# Designing a minibinder for a nucleoside phosphorylase domain

The target is a nucleoside phosphorylase domain-containing protein from Actinomycetota.

Target sequence: MTRSDVFAPHPPAGSTGPVAVVVTALGVESRAVAEHFAPGRRPLHEADGTVYEIGTFDGDHGPWTVPLVEAGQGNTSAGIEVDRAVRVFGPDVVLFVGIAGGVKDVALGDVVAADSVYDYERGKDTEDGFVPRIKTKSSSHRLLQYARATARREQWQARVRPAPPEGTPPRSRVAPIAAGGKVVGHDRSRTAELLRAHCGDAVAVEMEGYGFLHGAYLNPRADALVVRGVSDLLDDKGEENDRAEQPRAARHAAAFAFELLDVLRSAGRRQ

Starting binder sequence: GDEERRRDREALPRLYRQRYAAAVHLMRLVAAGPGSSLEELEAALERVDRLSDQFERLKERIRRADEEAERRRQ

A model of the two together, with the target as the first chain:
Amino acid sequence: MTRSDVFAPHPPAGSTGPVAVVVTALGVESRAVAEHFAPGRRPLHEADGTVYEIGTFDGDHGPWTVPLVEAGQGNTSAGIEVDRAVRVFGPDVVLFVGIAGGVKDVALGDVVAADSVYDYERGKDTEDGFVPRIKTKSSSHRLLQYARATARREQWQARVRPAPPEGTPPRSRVAPIAAGGKVVGHDRSRTAELLRAHCGDAVAVEMEGYGFLHGAYLNPRADALVVRGVSDLLDDKGEENDRAEQPRAARHAAAFAFELLDVLRSAGRRQ
Amino acid sequence: GDEERRRDREALPRLYRQRYAAAVHLMRLVAAGPGSSLEELEAALERVDRLSDQFERLKERIRRADEEAERRRQ
Repeated sequence: MTRSDVFAPHPPAGSTGPVAVVVTALGVESRAVAEHFAPGRRPLHEADGTVYEIGTFDGDHGPWTVPLVEAGQGNTSAGIEVDRAVRVFGPDVVLFVGIAGGVKDVALGDVVAADSVYDYERGKDTEDGFVPRIKTKSSSHRLLQYARATARREQWQARVRPAPPEGTPPRSRVAPIAAGGKVVGHDRSRTAELLRAHCGDAVAVEMEGYGFLHGAYLNPRADALVVRGVSDLLDDKGEENDRAEQPRAARHAAAFAFELLDVLRSAGRRQ
Repeated sequence: GDEERRRDREALPRLYRQRYAAAVHLMRLVAAGPGSSLEELEAALERVDRLSDQFERLKERIRRADEEAERRRQ
């Protein structure tokens, strides 16, 4: 045994094919992802108190081993959990699968693969004064190429279960999104000007994507992508009448993500 | 106690949804460009800031309460 063997991440025991870690924030998102797992055992793996559900996705072009983690809500939770998962599993691909609120140029049930994620979380007080910033992280160039192909081919809709209602089918696109973050609490006039100047092309907003990409950024071997299904605003009370759109949007995001994984398998592995 | 921890966990999804709605509103004003005033943008930012702060405080309160409950079991 060499010293490198002690610290190297390794695939889950009994895994077949490449490894794709899937990160979610909400239970509805995790359920949508797990619907794509092959029947059979889904062992749980625990590391440092985080529990992963290990599924297999049997795509048309070969299997993926899919550790699923529900990271919880917010950029900080997403960043921490993605960094942990990368260390535990050494994945080829890390995907965030979730829902987002539509801003422009999207309809309910559409899917956005984020080419970039704007963080409008402001800076902090320094001894030299407040420094406002709009921070941006991009999804992996390689995965964005496959996301564009997946969107153009329009095959992902066939993975949605139950089948979408009749009418205009949901669409997908590669586009920027904005991520909510922690309050910094200074100079709102300056921040508003920066947002108007730099973030007006965002088509959706969500809460985890910047933190996810930032956490993934620390591992140059793993390709990372944010995939979001567009949902309506949630009722303050969480009434039953709003529940159908969130699960539907989550299922659409998951369908796109797993079609993307299958497209990746059809072209061969990274390298 | 256990009852307060439960109420806090039940409140977290609602606060998350309020933040989400506030963030969508903010970004729609941003996307409107000159169609929204700076005052509208500033008010929307204040709401996102306030709800985000409340959300983070609630998450931290839940985390600390969970850690305390775990120590008492040991």

All structures and binding effects here are computed predictions, not experimental findings.

## Candidate 1

The starting binder, our first parent, receives Leu12Ser/Arg28Leu/Ser36Asn/Ser37Arg. In helix 1, Leu12 has no steady contact, while Arg28 hydrogen-bonds to the backbone of target Gly102 and lies against Val103. Loop residue Ser36 hydrogen-bonds through its backbone to target Arg196, which binder Ser37 grazes.

These substitutions may render the binder far less potent than the parent, and no reliable binding pose is predicted. Leucine cannot supply arginine's side-chain hydrogen bond, and binder Arg37 might repel target Arg196.

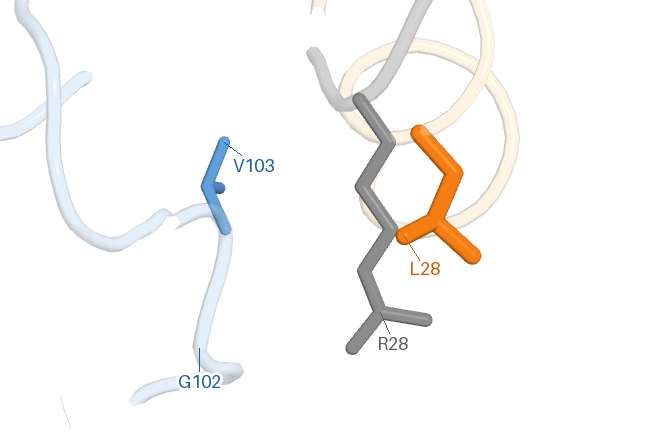
Arg28Leu, overlaid on the parent's pose near target Gly102 and Val103, with the old side chain gray, the new one orange and target residues blue. In every panel, a dashed line is a polar contact in that particular model; the text counts only contacts that most of the models share.

## Candidate 2

Next comes Tyr20Met/Ala23Ser/Asp49Met/Glu70Arg. Binder Tyr20 rests on target Met207, and binder Ala23 skims target Tyr120, Val205 and Met207. In helix 2, Asp49 forms a salt bridge with target Arg188, while Glu70 makes no lasting contact.

With these substitutions, the binder may well bind more avidly, and on that prediction it becomes the parent. Binder Met20 reaches target Leu233 as well as Met207, and binder Met49 lies against target Val183, Gly185 and Arg188. Flexible nonpolar side chains plausibly repay the lost salt bridge, although no single substitution can be credited.

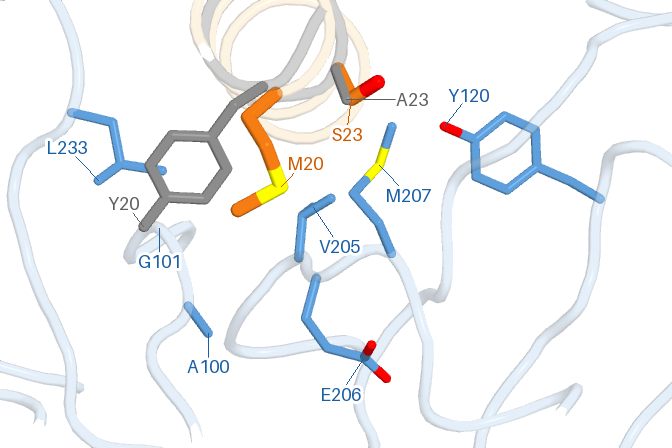
Tyr20Met and Ala23Ser near target Tyr120, Val205, Met207 and Leu233.

## Candidate 3

Consider Tyr16Phe/Leu41His. Binder Tyr16 sits against target Leu26, Gln73 and Met207 and hydrogen-bonds to Glu208. Binder Leu41, in helix 2, covers target Ala192 and Arg196.

What is modeled here is a pair of substitutions that appears to impair binding severely. Lacking a hydroxyl, binder Phe16 loses target Glu208, and Leu26 as well. The more polar binder His41 keeps only target Arg196. Either loss could matter.

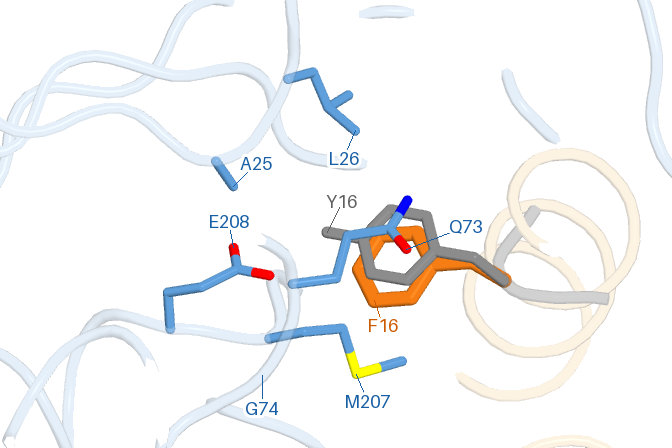
Tyr16Phe near target Leu26, Gln73, Met207 and Glu208.

## Candidate 4

Tyr16Phe/Ala21Phe/Met27Ile/Ala31Arg again alters the tyrosine bonded to target Glu208. Binder Ala21 touches target Leu234, binder Met27 nestles among target Val103, Ala178, Cys199 and Val205, and binder Ala31 brushes target Lys104 and its surroundings.

The set is predicted to render the binder much less potent, with no dependable pose. Besides the missing hydroxyl, a large ring may crowd target Leu234, and branched isoleucine may lack methionine's reach.

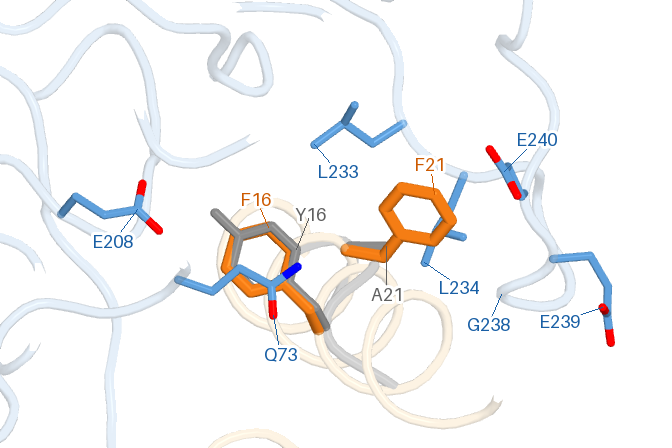
Ala21Phe and Tyr16Phe, overlaid on the parent's pose near target Gln73, Glu208 and Leu234.

## Candidate 5

In the parent of Arg19Thr/Leu41Val, binder Arg19 hydrogen-bonds to the backbone of target Gly181 and touches Met207. Binder Leu41 contacts target Ala192 and Arg196.

With both shortened, the binder is expected to bind more avidly, and both substitutions carry forward. Binder Thr19 keeps target Met207, and binder Val41 keeps target Ala192. Hydrogen bonds to target Gly181 and Arg196 disappear, but binder Val24, Leu38 and Phe55 gain contacts with target Leu234, Ala192 and Gln73, respectively. Smaller side chains may let the helices settle more snugly.

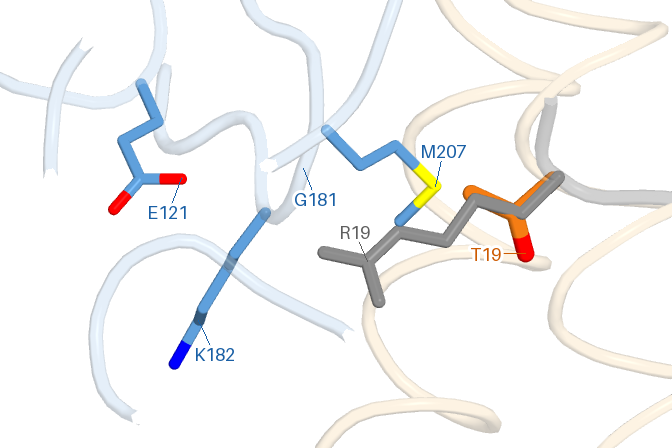
Arg19Thr near target Gly181, Lys182 and Met207.

## Candidate 6

Now take Met27Ala/Gly33Glu/Leu38Tyr/Met49Leu. Binder Met27 fills the pocket around target Val103, and loop residue Gly33 grazes target Arg196. Binder Leu38 lies on target Ala192 and Glu193, and binder Met49 on target Val183 and Arg188.

The modeled combination appears to impair binding. Binder Ala27 retains only target Val103, probably leaving the hydrophobic pocket underfilled. Binder Tyr38 trades target Ala192 for Arg196, Glu33 finds no steady partner, and Leu49 keeps methionine's contacts.

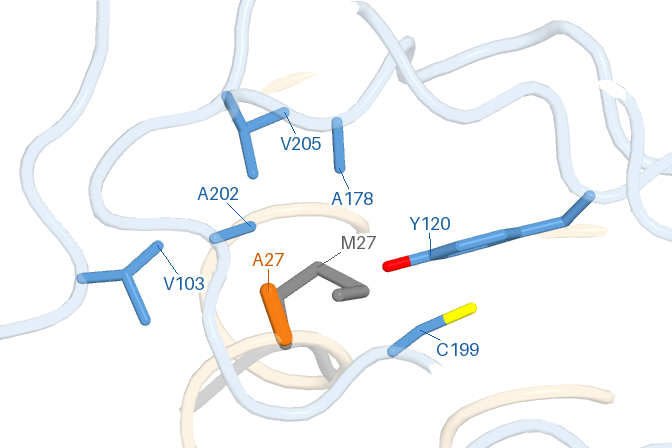
Met27Ala among target Val103, Ala178, Cys199 and Val205.

## Candidate 7

Tyr16Arg/Met27Lys/Ser52Arg replaces the binder's partner for target Glu208, its pocket-filling methionine, and a serine that hydrogen-bonds to the backbones of target Gly181 and Val183 beside Lys182.

These changes may render the binder far less potent, and the model cannot place it with confidence. Binder Lys27 would bury a charge among nonpolar groups, while binder Arg52 might repel target Lys182.

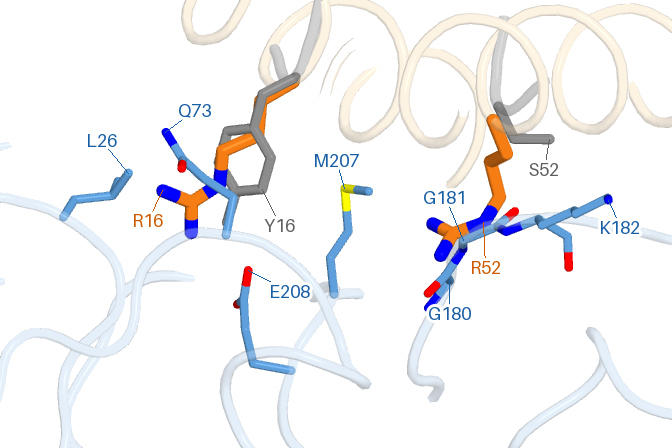
Tyr16Arg and Ser52Arg, overlaid on the parent's pose near target Gly181, Lys182 and Glu208.

## Candidate 8

In Pro13Ala/Tyr16Phe/Ala31Gly/Arg73Gln, binder Pro13 and Arg73 start without steady contacts. Binder Ala31 skims target Val103, Lys104 and Gly200, and binder Tyr16 bonds to target Glu208.

With these substitutions, the binder may well bind less avidly, according to the model. Binder Phe16 again loses target Leu26 and Glu208, despite a new salt bridge from binder Arg17 to target Asp236. The repetition suggests that the hydroxyl matters, although Tyr16Phe has not been tested alone.

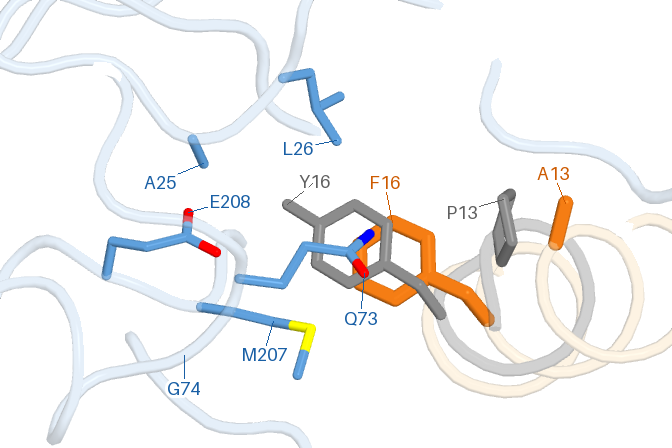
Tyr16Phe and Pro13Ala, with target Leu26, Gln73 and Glu208.

## Candidate 9

Met20Leu/Gly33Tyr changes a binder methionine lying on target Met207 and Leu233 and a loop glycine just within reach of target Arg196.

The modeled pair appears to leave binding essentially unaffected, so the parent stays. Binder Leu20 keeps both contacts and adds target Val205 and Glu206, while binder Tyr33 leans on target Arg196. Either aliphatic residue seems to serve at position 20, and extra contacts need not bring a gain.

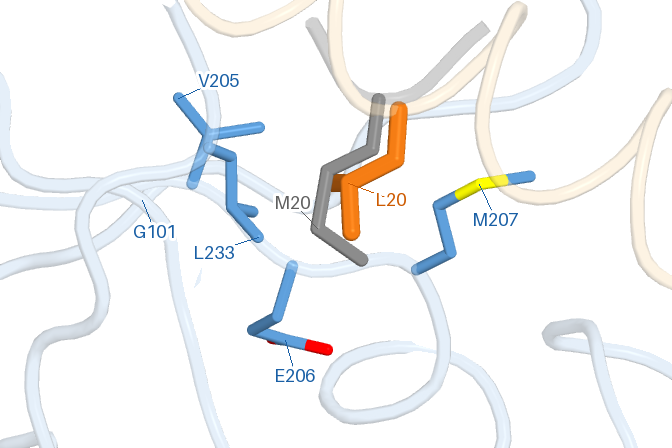
Met20Leu near target Val205, Glu206, Met207 and Leu233.

## Candidate 10

Here the substitutions are Arg17Pro/Leu45Tyr/Lys59Val. Binder Arg17 forms a salt bridge with target Glu240, and binder Leu45 contacts target Val183, Arg188 and Thr191. Binder Lys59 hydrogen-bonds to target Ser77 and the Gln73 backbone.

The trio is predicted to render the binder less potent. Binder Pro17 and Val59 lose those polar interactions, and binder Tyr45 shifts to target Thr191 and Leu195. Proline may also distort helix 1.

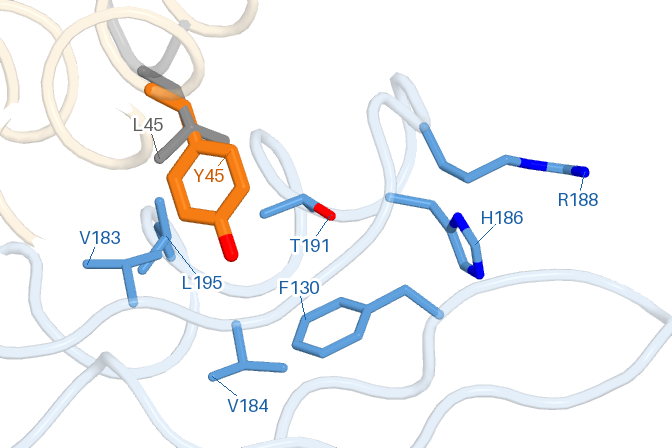
Leu45Tyr near target Val183, Arg188, Thr191 and Leu195.

## Candidate 11

Next is Leu26Arg/Glu42Lys/Glu46Asp/Arg47His. Binder Leu26 rests on target Tyr120 and Leu195. Binder Glu42 and Glu46 flank target Arg188, with Glu42 also hydrogen-bonding to target Ser189. Binder Arg47 has no regular partner.

With this set, the binder is expected to bind far less avidly, and no convincing pose emerges. Likely liabilities are a charge on the hydrophobic patch and a lysine beside target Arg188.

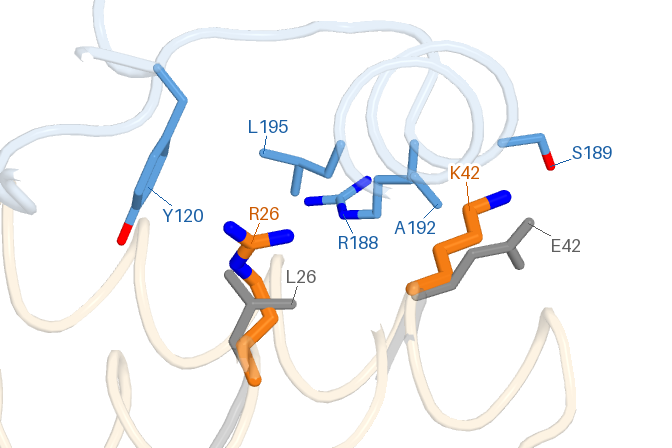
Leu26Arg and Glu42Lys, overlaid on the parent's pose near target Tyr120, Arg188, Ser189 and Leu195.

## Candidate 12

Ser23Ala/Glu42Lys/Glu46Lys/Lys59Tyr alters both binder glutamates beside target Arg188. It also replaces binder Ser23, which grazes target Tyr120 and Val205, and binder Lys59, bonded to target Gln73 and Ser77.

What is modeled here appears to impair binding. Binder Lys42 still bonds to target Ser189, but binder Lys46 puts positive charge near target Arg188, probably causing repulsion. Binder Tyr59 keeps target Ser77 and loses Gln73, while Ala23 changes little.

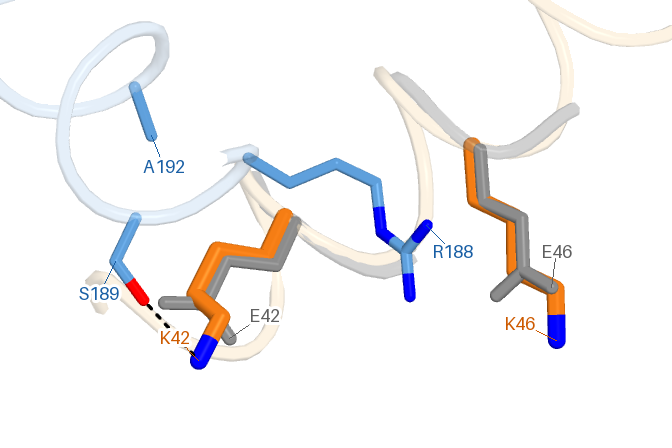
Glu42Lys and Glu46Lys near target Arg188, Ser189 and Ala192.

## Candidate 13

Arg28Lys/Glu42Thr replaces the binder residues that hydrogen-bond to target Gly102 and Ser189, respectively.

The pair may leave the binder about equally potent in the prediction, and the parent is retained. Both hydrogen bonds vanish, although binder Lys28 still touches target Val103 and binder Thr42 touches target Arg188. The bonds may be dispensable, or a new salt bridge from binder Glu46 to target Arg188 may compensate.

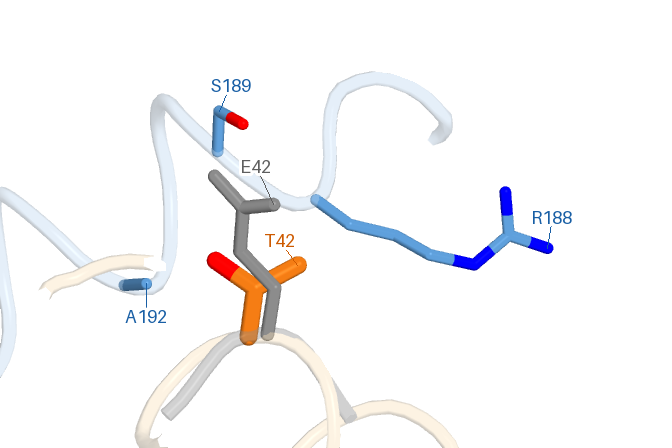
Glu42Thr near target Arg188, Ser189 and Ala192.

## Candidate 14

Consider Arg17Glu/Met20Asp/Glu42Arg/Phe55Leu. Binder Arg17 pairs with target Glu240, and binder Glu42 adjoins target Arg188 and Ser189. Binder Met20 and Phe55 both touch target Met207, along with Leu233 and Gln73, respectively.

With these substitutions, the binder may well bind much less avidly, since the model finds no trustworthy pose. Both charge reversals would bring like charges together, and binder Asp20 would face a largely nonpolar surface. Their separate costs are unknown.

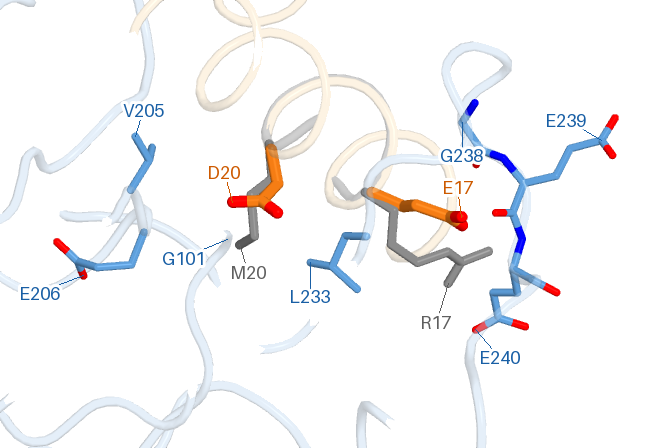
Met20Asp and Arg17Glu, overlaid on the parent's pose near target Val205, Glu206, Leu233 and Glu240.

## Candidate 15

Val48Phe/Ser52Tyr/Lys59Asn lies entirely in helix 2. Binder Val48 only brushes target Gly181 and Val183, whose backbones hydrogen-bond to binder Ser52. Binder Lys59 bonds to target Gln73 and Ser77.

The modeled set appears to enhance binding and is adopted. Binder Phe48 meets target Tyr120 and Gly181, while binder Tyr52 covers target Gly181, Lys182 and Met207. Binder Asn59 preserves the bond to the target's Gln73 backbone, and binder Glu56 gains a salt bridge with target Lys182. The rings plausibly fill vacant space, outweighing the lost hydrogen bonds.

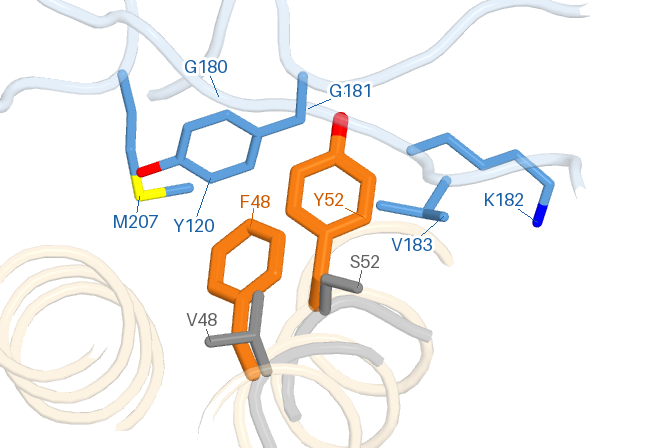
Ser52Tyr and Val48Phe near target Tyr120, Gly181, Lys182 and Met207.

## What the predictions favor

Candidate 15 is the best design overall, combining its substitutions with those of candidates 2 and 5. It has a confidently modeled interface and is predicted to bind far better than the starting binder.

Final binder sequence: GDEERRRDREALPRLYRQTMAASVHLMRLVAAGPGSSLEEVEAALERFMRLYDQFERLNERIRRADEEARRRRQ

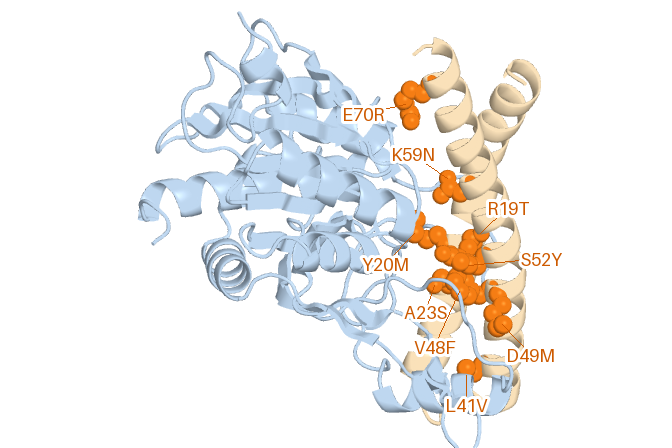
The final complex, with the target pale blue, the binder pale orange and side chains that differ from the start as orange spheres.

Because the substitutions came in groups, each preference is an inference. On binder helix 1, the predictions favor Tyr16 facing target Glu208, methionine or leucine at 20 against target Met207, Leu26 on target Tyr120 and Leu195, and a long nonpolar Met27 in the target's Val103 pocket. Binder Arg17 complements target Glu240.

On helix 2, they favor a small nonpolar residue at 41, aliphatic residues at 45 and 49, and aromatic rings at 48, 52 and 55. Acidic side chains at 46 and 56 suit target Arg188 and Lys182, and position 59 seems to need a hydrogen-bond donor that reaches the target's Gln73 backbone.

They disfavor removing the hydroxyl of binder Tyr16, shrinking Met27, placing charges at 20, 26 or 27, and setting like charges against target Arg188 or Glu240.